# A minibinder at the surface of an arginine repressor

The target was the arginine repressor of Prosthecochloris aestuarii, one of a family of bacterial proteins that regulate arginine metabolism. The binding site lay mostly on helices, with a hydrophobic center and a rim of polar and charged residues that extended onto nearby strands and loops.

Target sequence: MGKQLRQMKIKEILHNHDVGNQNDLIRLLDKAGIEVAQATLSRDCTELGIIRSRTHQGFRLVLPEDSPGQIIRGLVGMEVQSISSNETAIVIKTLPGRAHGVASFLDQLKDIAILGTIAGDDTVLVIPLSIKDIASIIHDIQSNLSQT

Starting binder, 72 residues: QYSSNAKLFYRFVRYLIRNENFSEFDARYAADFMFRKFGLKVDDKIPDEEVARLVKSMLRRLIRLIRRRRRQ

The predicted pose of the binder on its target:
């Protein structure tokens, strides 16, 4: 049983079940025909970026793509309809009434070369720090909205 | 005792921060999304026991929505 196949099954289990701890994950893996020692699973979780998240019922194992930040990027992606630019500015079209939320998301991003934003109802005007940065800003926005 | 939908919004935000490790910004974004998606009305009166149940229902729906999108 190869490491790659084991780690793919771990992700599948975590996508389909709420798993509270590594012991429960070991049991679910065993039911799927994969025996794994706790030390090996702990290393797998570290390599996969799996974190323990606190809930009112204890802890839940969370894949990095299910972290709060990635959840929000997914939601923003659902509300952005298009990203375009001319030589001086970037225009983002959003669902009706959502431009303010999307602009606020952009304003709180770190390491993005945005001077500022103006939001209407369905349109965000993004003002770059420099027009030379427009292509990189569009790439960074698209990367923040991608669910990889 | 009864609460408005504004209190439901605040309770959902607080729940996400305390129980799901959301930042304040992320929690408010998610709450605004869910309120808009489900057409929740501000003026509705909601018993306090229903607020707790609705918060949990909204969380389950949010998680299900994100997980389903990723499978597609």
């Amino acid at each position: 049983m190869g490491k790659q196949l084991r780690q793919m099954k771990i992700k599948e289990i975590l996508h389909n079940h709420d798993v509270g701890n590594q012991n429960d994950l070991i049991r679910l893996l065993d039911k799927a025909g994969i025996e794994v020692a706790q030390a090996t699973l702990s290393r797998d979780c570290t390599e996969l970026g799996i974190i323990r998240s606190r809930t009112h019922q204890g802890f839940r194992l969370v894949l990095p793509e299910d972290s709060p930040g990635q959840i929000i990027r997914g939601l923003v992606g659902m509300e952005v309809q298009s990203i375009s630019s001319n030589e001086t500015a970037i225009v983002i079209k959003t669902l009706p009434g959502r431009a303010h939320g999307v602009a606020s998301f952009l304003d709180q991003l770190k390491d993005i070369a945005i001077l500022g934003t103006i939001a209407g109802d369905d349109t965000v005007l993004v003002i770059p720090l420099s027009i030379k940065d427009i292509a990189s800003i569009i790439h960074d926005i698209q990367s923040n909205l991608s669910q990889t | 005792q009864y609460s408005s939908n504004a209190k439901l919004f605040y309770r959902f935000v607080r729940y996400l921060i305390r129980n799901e490790n959301f930042s304040e910004f992320d929690a408010r974004y998610a709450a605004d999304f869910m309120f808009r998606k489900f057409g929740l009305k501000v003026d509705d009166k909601i018993p306090d026991e229903e607020v707790a149940r609705l918060v949990k229902s909204m969380l389950r729906r949010l998680i299900r929505l994100i997980r389903r999108r990723r499978r597609q």

At the outset, the binder's second and third helices and its loop residue F22 covered a nonpolar patch formed by target P68, I71, I72, L75 and M78. Binder F25 lay against another target helix at S104, F105 and Q108, while charged side chains reached toward the rim.

All structures and outcomes here were computed, and none was measured in a laboratory. Each candidate was made from, and compared with, the best design so far, called the baseline.

## The strand edge and the hydrophobic center

With E20L, in the binder's first helix, the modelled interface improved. The glutamate had formed a salt bridge with target R60, and leucine rested against the same arginine. Exposed salt bridges compete with water, so a nonpolar contact may have served as well. New contacts elsewhere may also have helped: binder R18 met target H56, and binder R67 hydrogen-bonded to target H15. This candidate became the baseline.

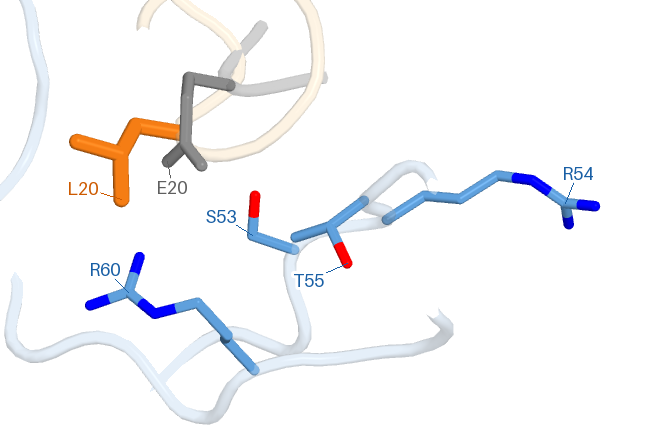
E20L beside target S53, T55 and R60, with the old side chain in gray, the new one in orange and target residues in blue. Each close-up shows one of several predicted models, with close polar atoms joined by dashes; a bond that most other predictions lack is treated as absent in the text.

F22V/D32N was predicted to bind far worse. In the loop after the first helix, F22 had covered target P68 and I71, whereas D32, in the second helix, only grazed target R98. The altered binder could not be placed reliably on the target. Loss of the large ring seemed the likelier cause, although this pair could not separate the two changes.

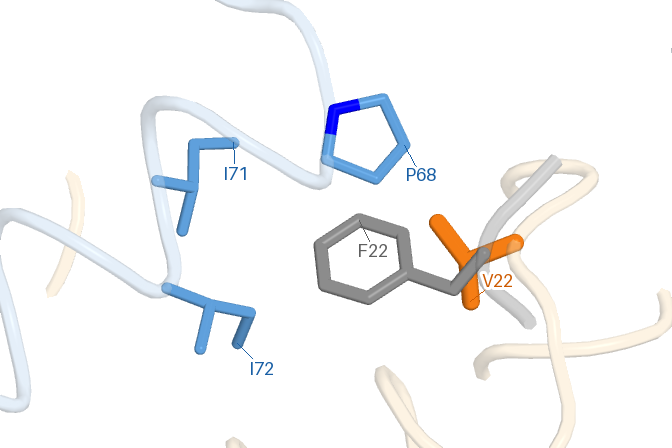
F22V near target P68, I71 and I72, with the variant laid onto the earlier design's pose.

F33I, in the second helix, made the modelled interface deteriorate sharply. Phenylalanine had touched target L75, M78 and E79, and isoleucine reached only L75 and E79. Binder R67 and R69 also lost their contacts with target H15 and G77. Since both side chains are hydrophobic, the shorter, branched shape of isoleucine was probably a poor substitute for a flat ring.

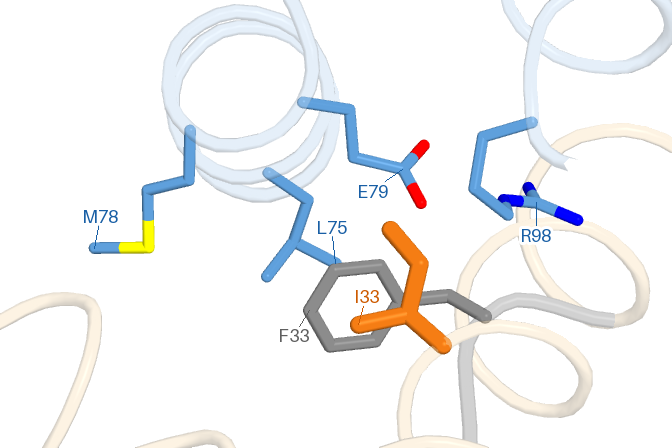
F33I among target L75, M78, E79 and R98.

## The flanks of the site

R18L/R70D was predicted to bind worse. In the first helix, R18 had lain against target H56 and hydrogen-bonded to it. Near the end of the third, R70 had bonded to the backbone of target E65 and paired with target D66. Neither replacement kept a lasting contact, and the binder shifted. Aspartate plausibly suited those acidic neighbors poorly, though its effect was not isolated.

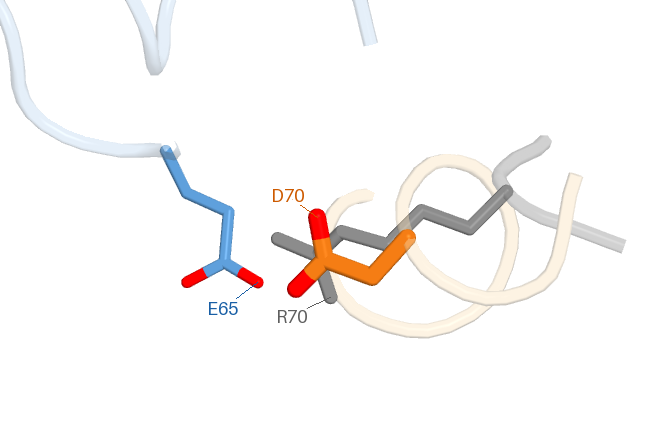
R70D near target E65, with the old binder laid onto the new pose.

The modelled interface deteriorated greatly with F25Y. This second-helix phenylalanine had fitted against target S104, F105 and Q108, but tyrosine only brushed Q108. The two differ by a single hydroxyl, which suggests that this surface lacked either the room or a hydrogen-bonding partner for it. Binder R36 also came close to the like charge of target R98.

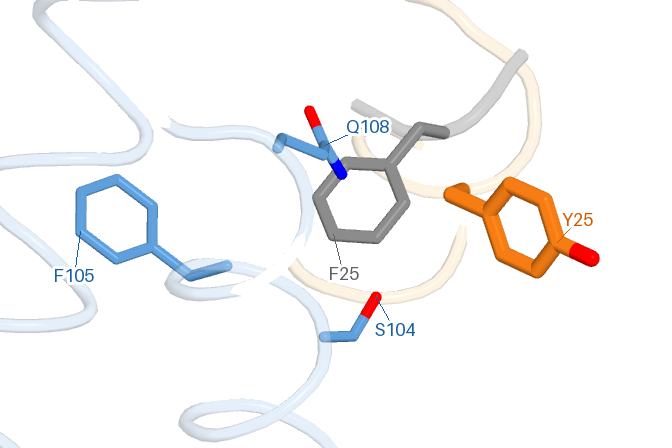
F25Y beside target S104, F105 and Q108.

N19Q/R67L was predicted to bind much worse. N19, in the first helix, had only skimmed target T55, Q57 and R60. R67, in the third, had done more, hydrogen-bonding to target H15 and forming a salt bridge with target D66, neither of which a leucine side chain can do. Both new residues lacked steady partners, the binder moved, and its R18 and L20 parted from target H56 and R60. Losing the arginine was the more plausible cause.

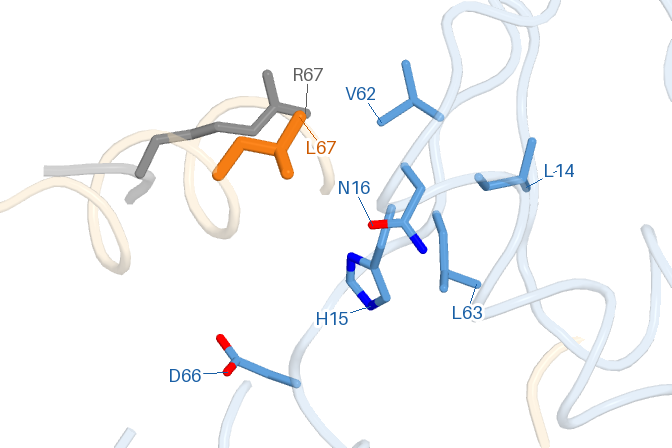
R67L with target H15, N16, D66 and their neighbors.

## The helices across the nonpolar patch

D26Q/A30L, both in the second helix, improved the modelled interface. Aspartate had touched target I72, and the longer, neutral glutamine reached P68 as well, perhaps sparing this nonpolar surface an adjacent charge. Leucine, like alanine, made only glancing contact with target I72 and L75.

Salt bridges appeared from binder D32 to target R98 and from binder K56 to target D18, while some packing was lost, including that of binder F33 with target M78. Neither change could be credited alone, and both entered the baseline.

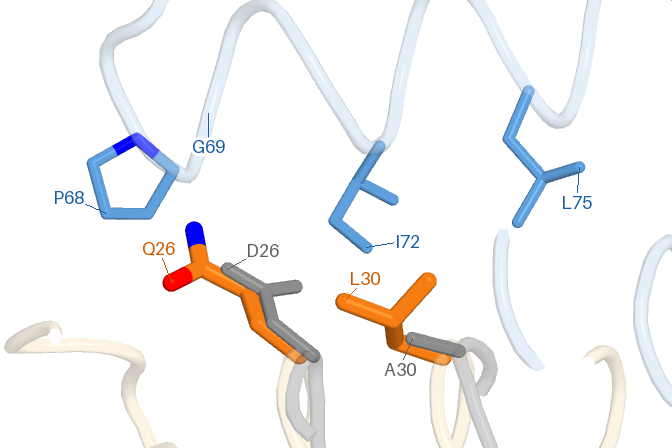
D26Q/A30L facing target P68, G69, I72 and L75.

I63R left predicted binding about the same. Isoleucine, in the third helix, had contacted target D66 and I71. Arginine kept only I71 and formed no salt bridge with the aspartate, so the nearby opposite charge brought no evident benefit. The change was not kept.

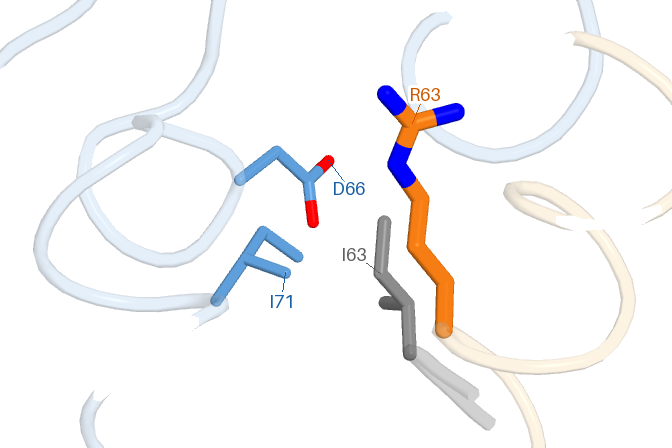
I63R next to target D66 and I71.

F33Y/I63K was predicted to bind better. Tyrosine stayed against target L75 but gave up phenylalanine's contacts with E79 and R98. Lysine preserved the contacts with target D66 and I71, and its hydrocarbon stem and charged tip may have suited that border between acidic and nonpolar surface. Binder R36 gained a salt bridge with target E79, while binder R67 lost one with target D66. These exchanges did not clearly explain the gain, and the pair was carried forward together.

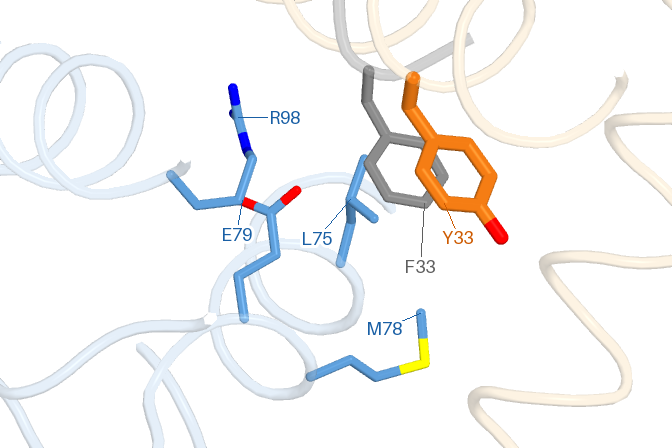
F33Y with target L75, M78, E79 and R98.

With L20Y/Y33W, the modelled interface held about level. Leucine by now only grazed target R60 and P68, whereas tyrosine lay against R60 and hydrogen-bonded to target D18. Tryptophan kept the contact with target L75, suggesting room for a larger ring. Binder K56 lost its salbridge to the same D18, which may have offset the new bond. The baseline stood.

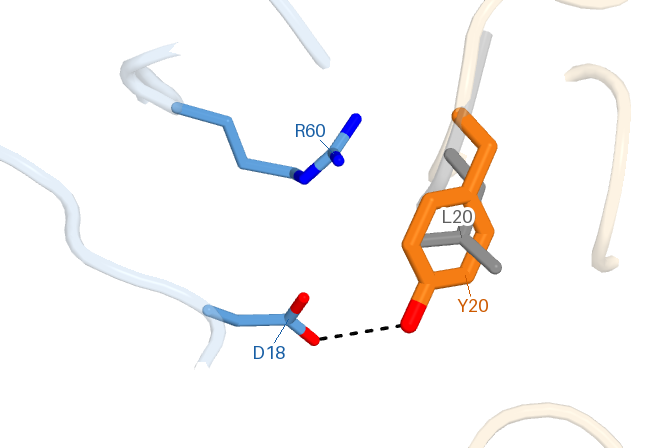
L20Y near target D18 and R60.

## The end of the third helix and the first loop

L59A/R70G caused a large deterioration in the modelled interface. Both changes shortened third-helix side chains. L59 had rested on target I71, which alanine no longer reached. In this baseline, binder R70 had hydrogen-bonded to target Q147 and the backbone of target Q70, while glycine merely brushed target H15. The binder shifted, and its Y29 and R36 lost contacts with target E79. Either change could have contributed.

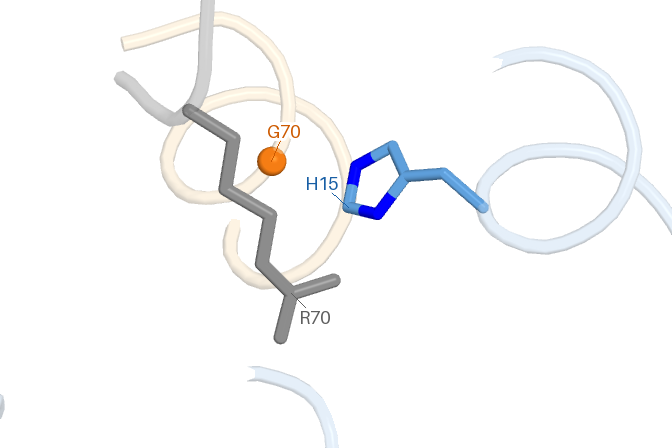
R70G near target H15, with the old binder superimposed on the new pose.

N21G/Q26D was predicted to bind far worse. Glycine removed the hydrogen bond from the binder's loop to target S53, and the return to aspartate kept target I72 but gave up P68. Binder F22 and L59 both lost touch with target I71. A more flexible loop may have positioned F22 less well, but the reversal at position 26 could also have been responsible.

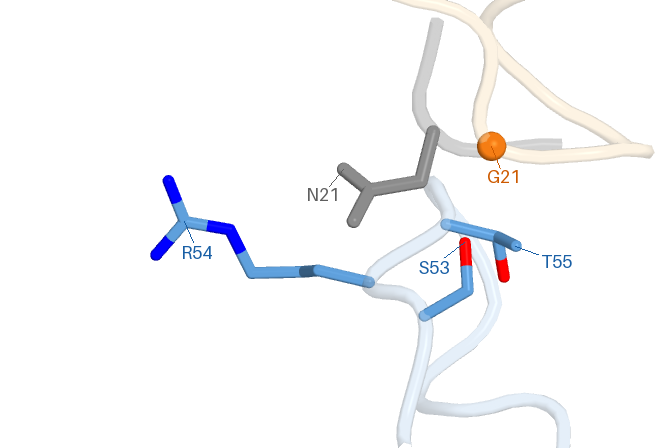
N21G beside target S53, R54 and T55.

R70V made the modelled interface deteriorate severely. The hydrogen bonds to target Q70 and Q147 disappeared, and valine settled against target H15 and E65 in an altered pose. Binder F22 and L59 left target I71, and binder K56 separated from target D18. This single change showed that the arginine mattered to the prediction, probably because its long reach and hydrogen bonds helped orient the whole binder.

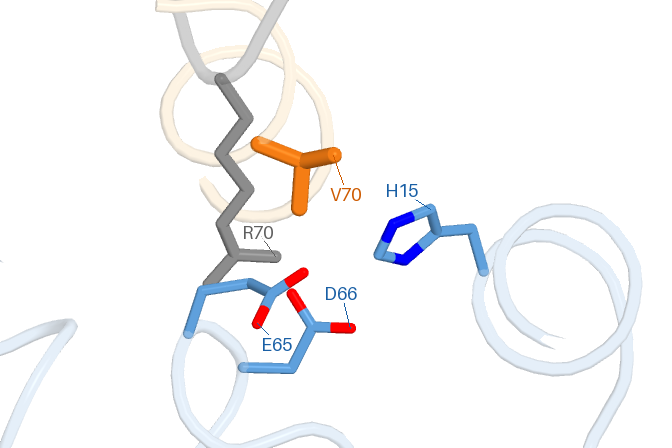
R70V with target H15, E65 and D66, the old binder laid onto the new pose.

F22V, this time alone, was predicted to bind far worse. With the ring removed from target P68 and I71, no dependable bound arrangement emerged. The valine was therefore enough to do the damage without D32N. Aromatic rings stack well against proline, and valine was presumably too small to span both target residues.

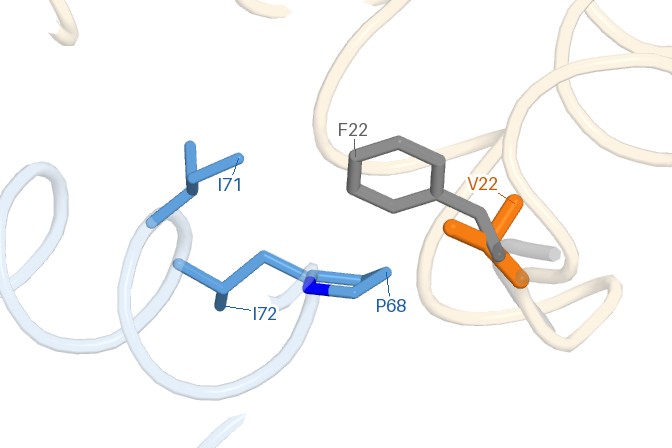
F22V opposite target P68, I71 and I72.

With N21D/Y33D, the modelled interface deteriorated. D21 kept the hydrogen bond to target S53 and added one to the backbone of target R54. D33 still touched target L75 but brought a negative charge close to target E79, and binder F22 and L59 lost target I71. Repulsion and the missing ring at position 33 may have outweighed the extra bond in the loop.

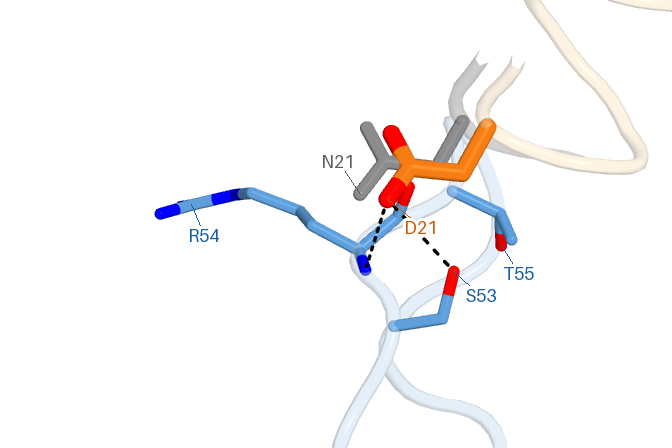
N21D alongside target S53, R54 and T55.

N21L/Q26S was predicted to bind much worse. Leucine could not supply asparagine's hydrogen bond to target S53, and serine was far shorter than the glutamine that had spanned target P68 and I72. The binder's placement was too uncertain to reveal new contacts or to show which change mattered more.

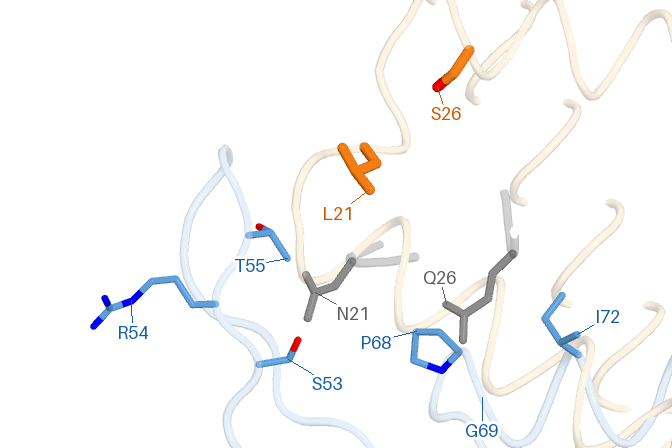
N21L/Q26S near target S53, T55, P68 and I72, with the variant laid onto the earlier design's pose.

## The arginines around the rim

R36M/R60N made little difference to predicted binding. In the second helix, R36 had paired with target E79 while sitting close to the positive target R98. Methionine kept the contact with R98 and removed attraction and repulsion together, which may have cancelled out. The binder's own R60, in the third helix, had scarcely reached target H15 and N16, so asparagine had little to lose. Neither change was kept.

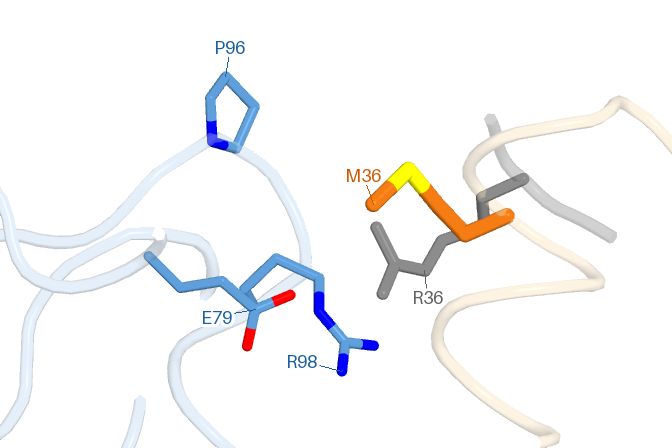
R36M among target E79, P96 and R98.

The modelled interface deteriorated steeply with Q26M/R70A. Methionine retained target P68 and I72 and added G69, but alanine found no steady partner in place of target Q70 and Q147. Along the third helix, binder L62 and I66 lost their contacts with target L75 and I71. Given the R70V result, the missing arginine was the likelier cause, although methionine was never tested alone.

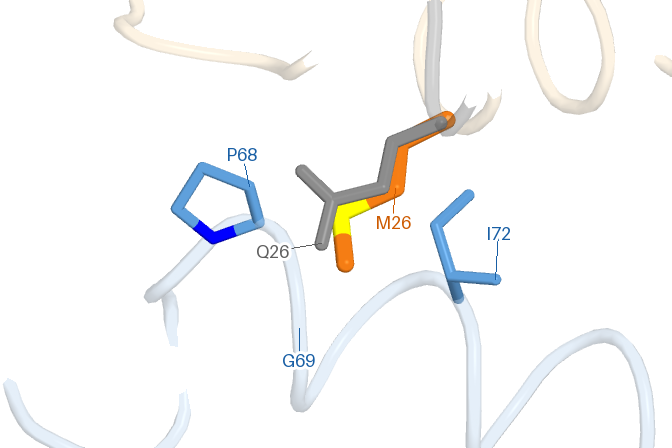
Q26M against target P68, G69 and I72.

R18T was predicted to bind about as well as the baseline. Threonine lost arginine's packing against target H56 but kept the hydrogen bond between the two backbones, which requires no particular side chain. That bond may have been the more useful contact, and it had been absent in R18L/R70D. The baseline was retained.

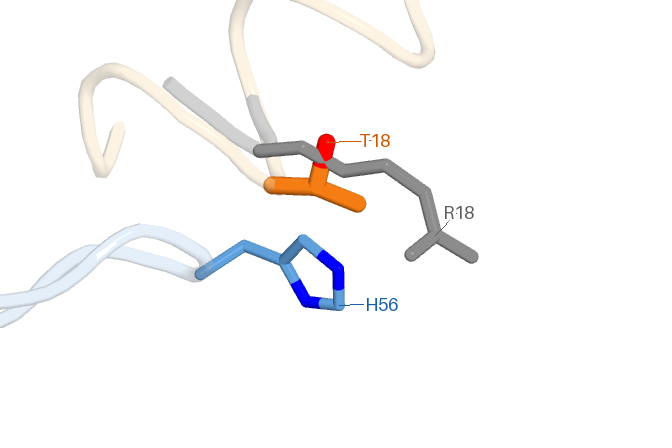
R18T beside target H56.

## The interface as a whole

The best design was the candidate produced by F33Y/I63K, which carried E20L/D26Q/A30L/F33Y/I63K in all. It was predicted to bind far better than the starting design, and its interface was modelled with confidence.

Final sequence: QYSSNAKLFYRFVRYLIRNLNFSEFQARYLADYMFRKFGLKVDDKIPDEEVARLVKSMLRRLKRLIRRRRRQ

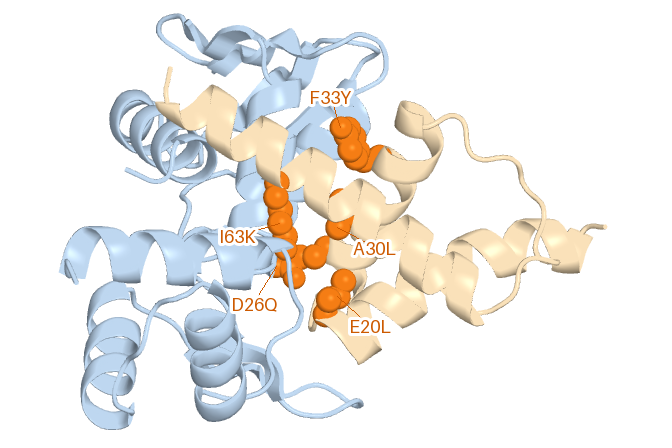
The whole final complex, with the target in pale blue, the binder in pale orange and the side chains that differ from the start as orange spheres.

The predictions favored a binder that covered the target's hydrophobic center and secured its edges with hydrogen bonds. The clearest evidence, from single changes, supported phenylalanine at binder position 22 over target P68 and I71, phenylalanine at 25 against target S104, F105 and Q108, and arginine at 70 reaching target Q70 and Q147. Position 33 did best with an aromatic ring on target L75. Binder Y29, L59, L62, L65 and I66 completed the nonpolar face, though none was changed alone.

At the rim, leucine was favored over glutamate at binder position 20. Paired changes gave less certain support for a hydrogen-bonding side chain at 21, glutamine at 26 with leucine at 30, lysine at 63 and arginine at 67. Positions 18, 36 and 60 each tolerated a neutral replacement.

The predictions weighed against replacing the rings at binder positions 22 and 33 with smaller branched side chains, adding a hydroxyl at 25 or shortening the arginine at 70. More tentatively, they also disfavored placing an acid beside the target's E65, D66 or E79.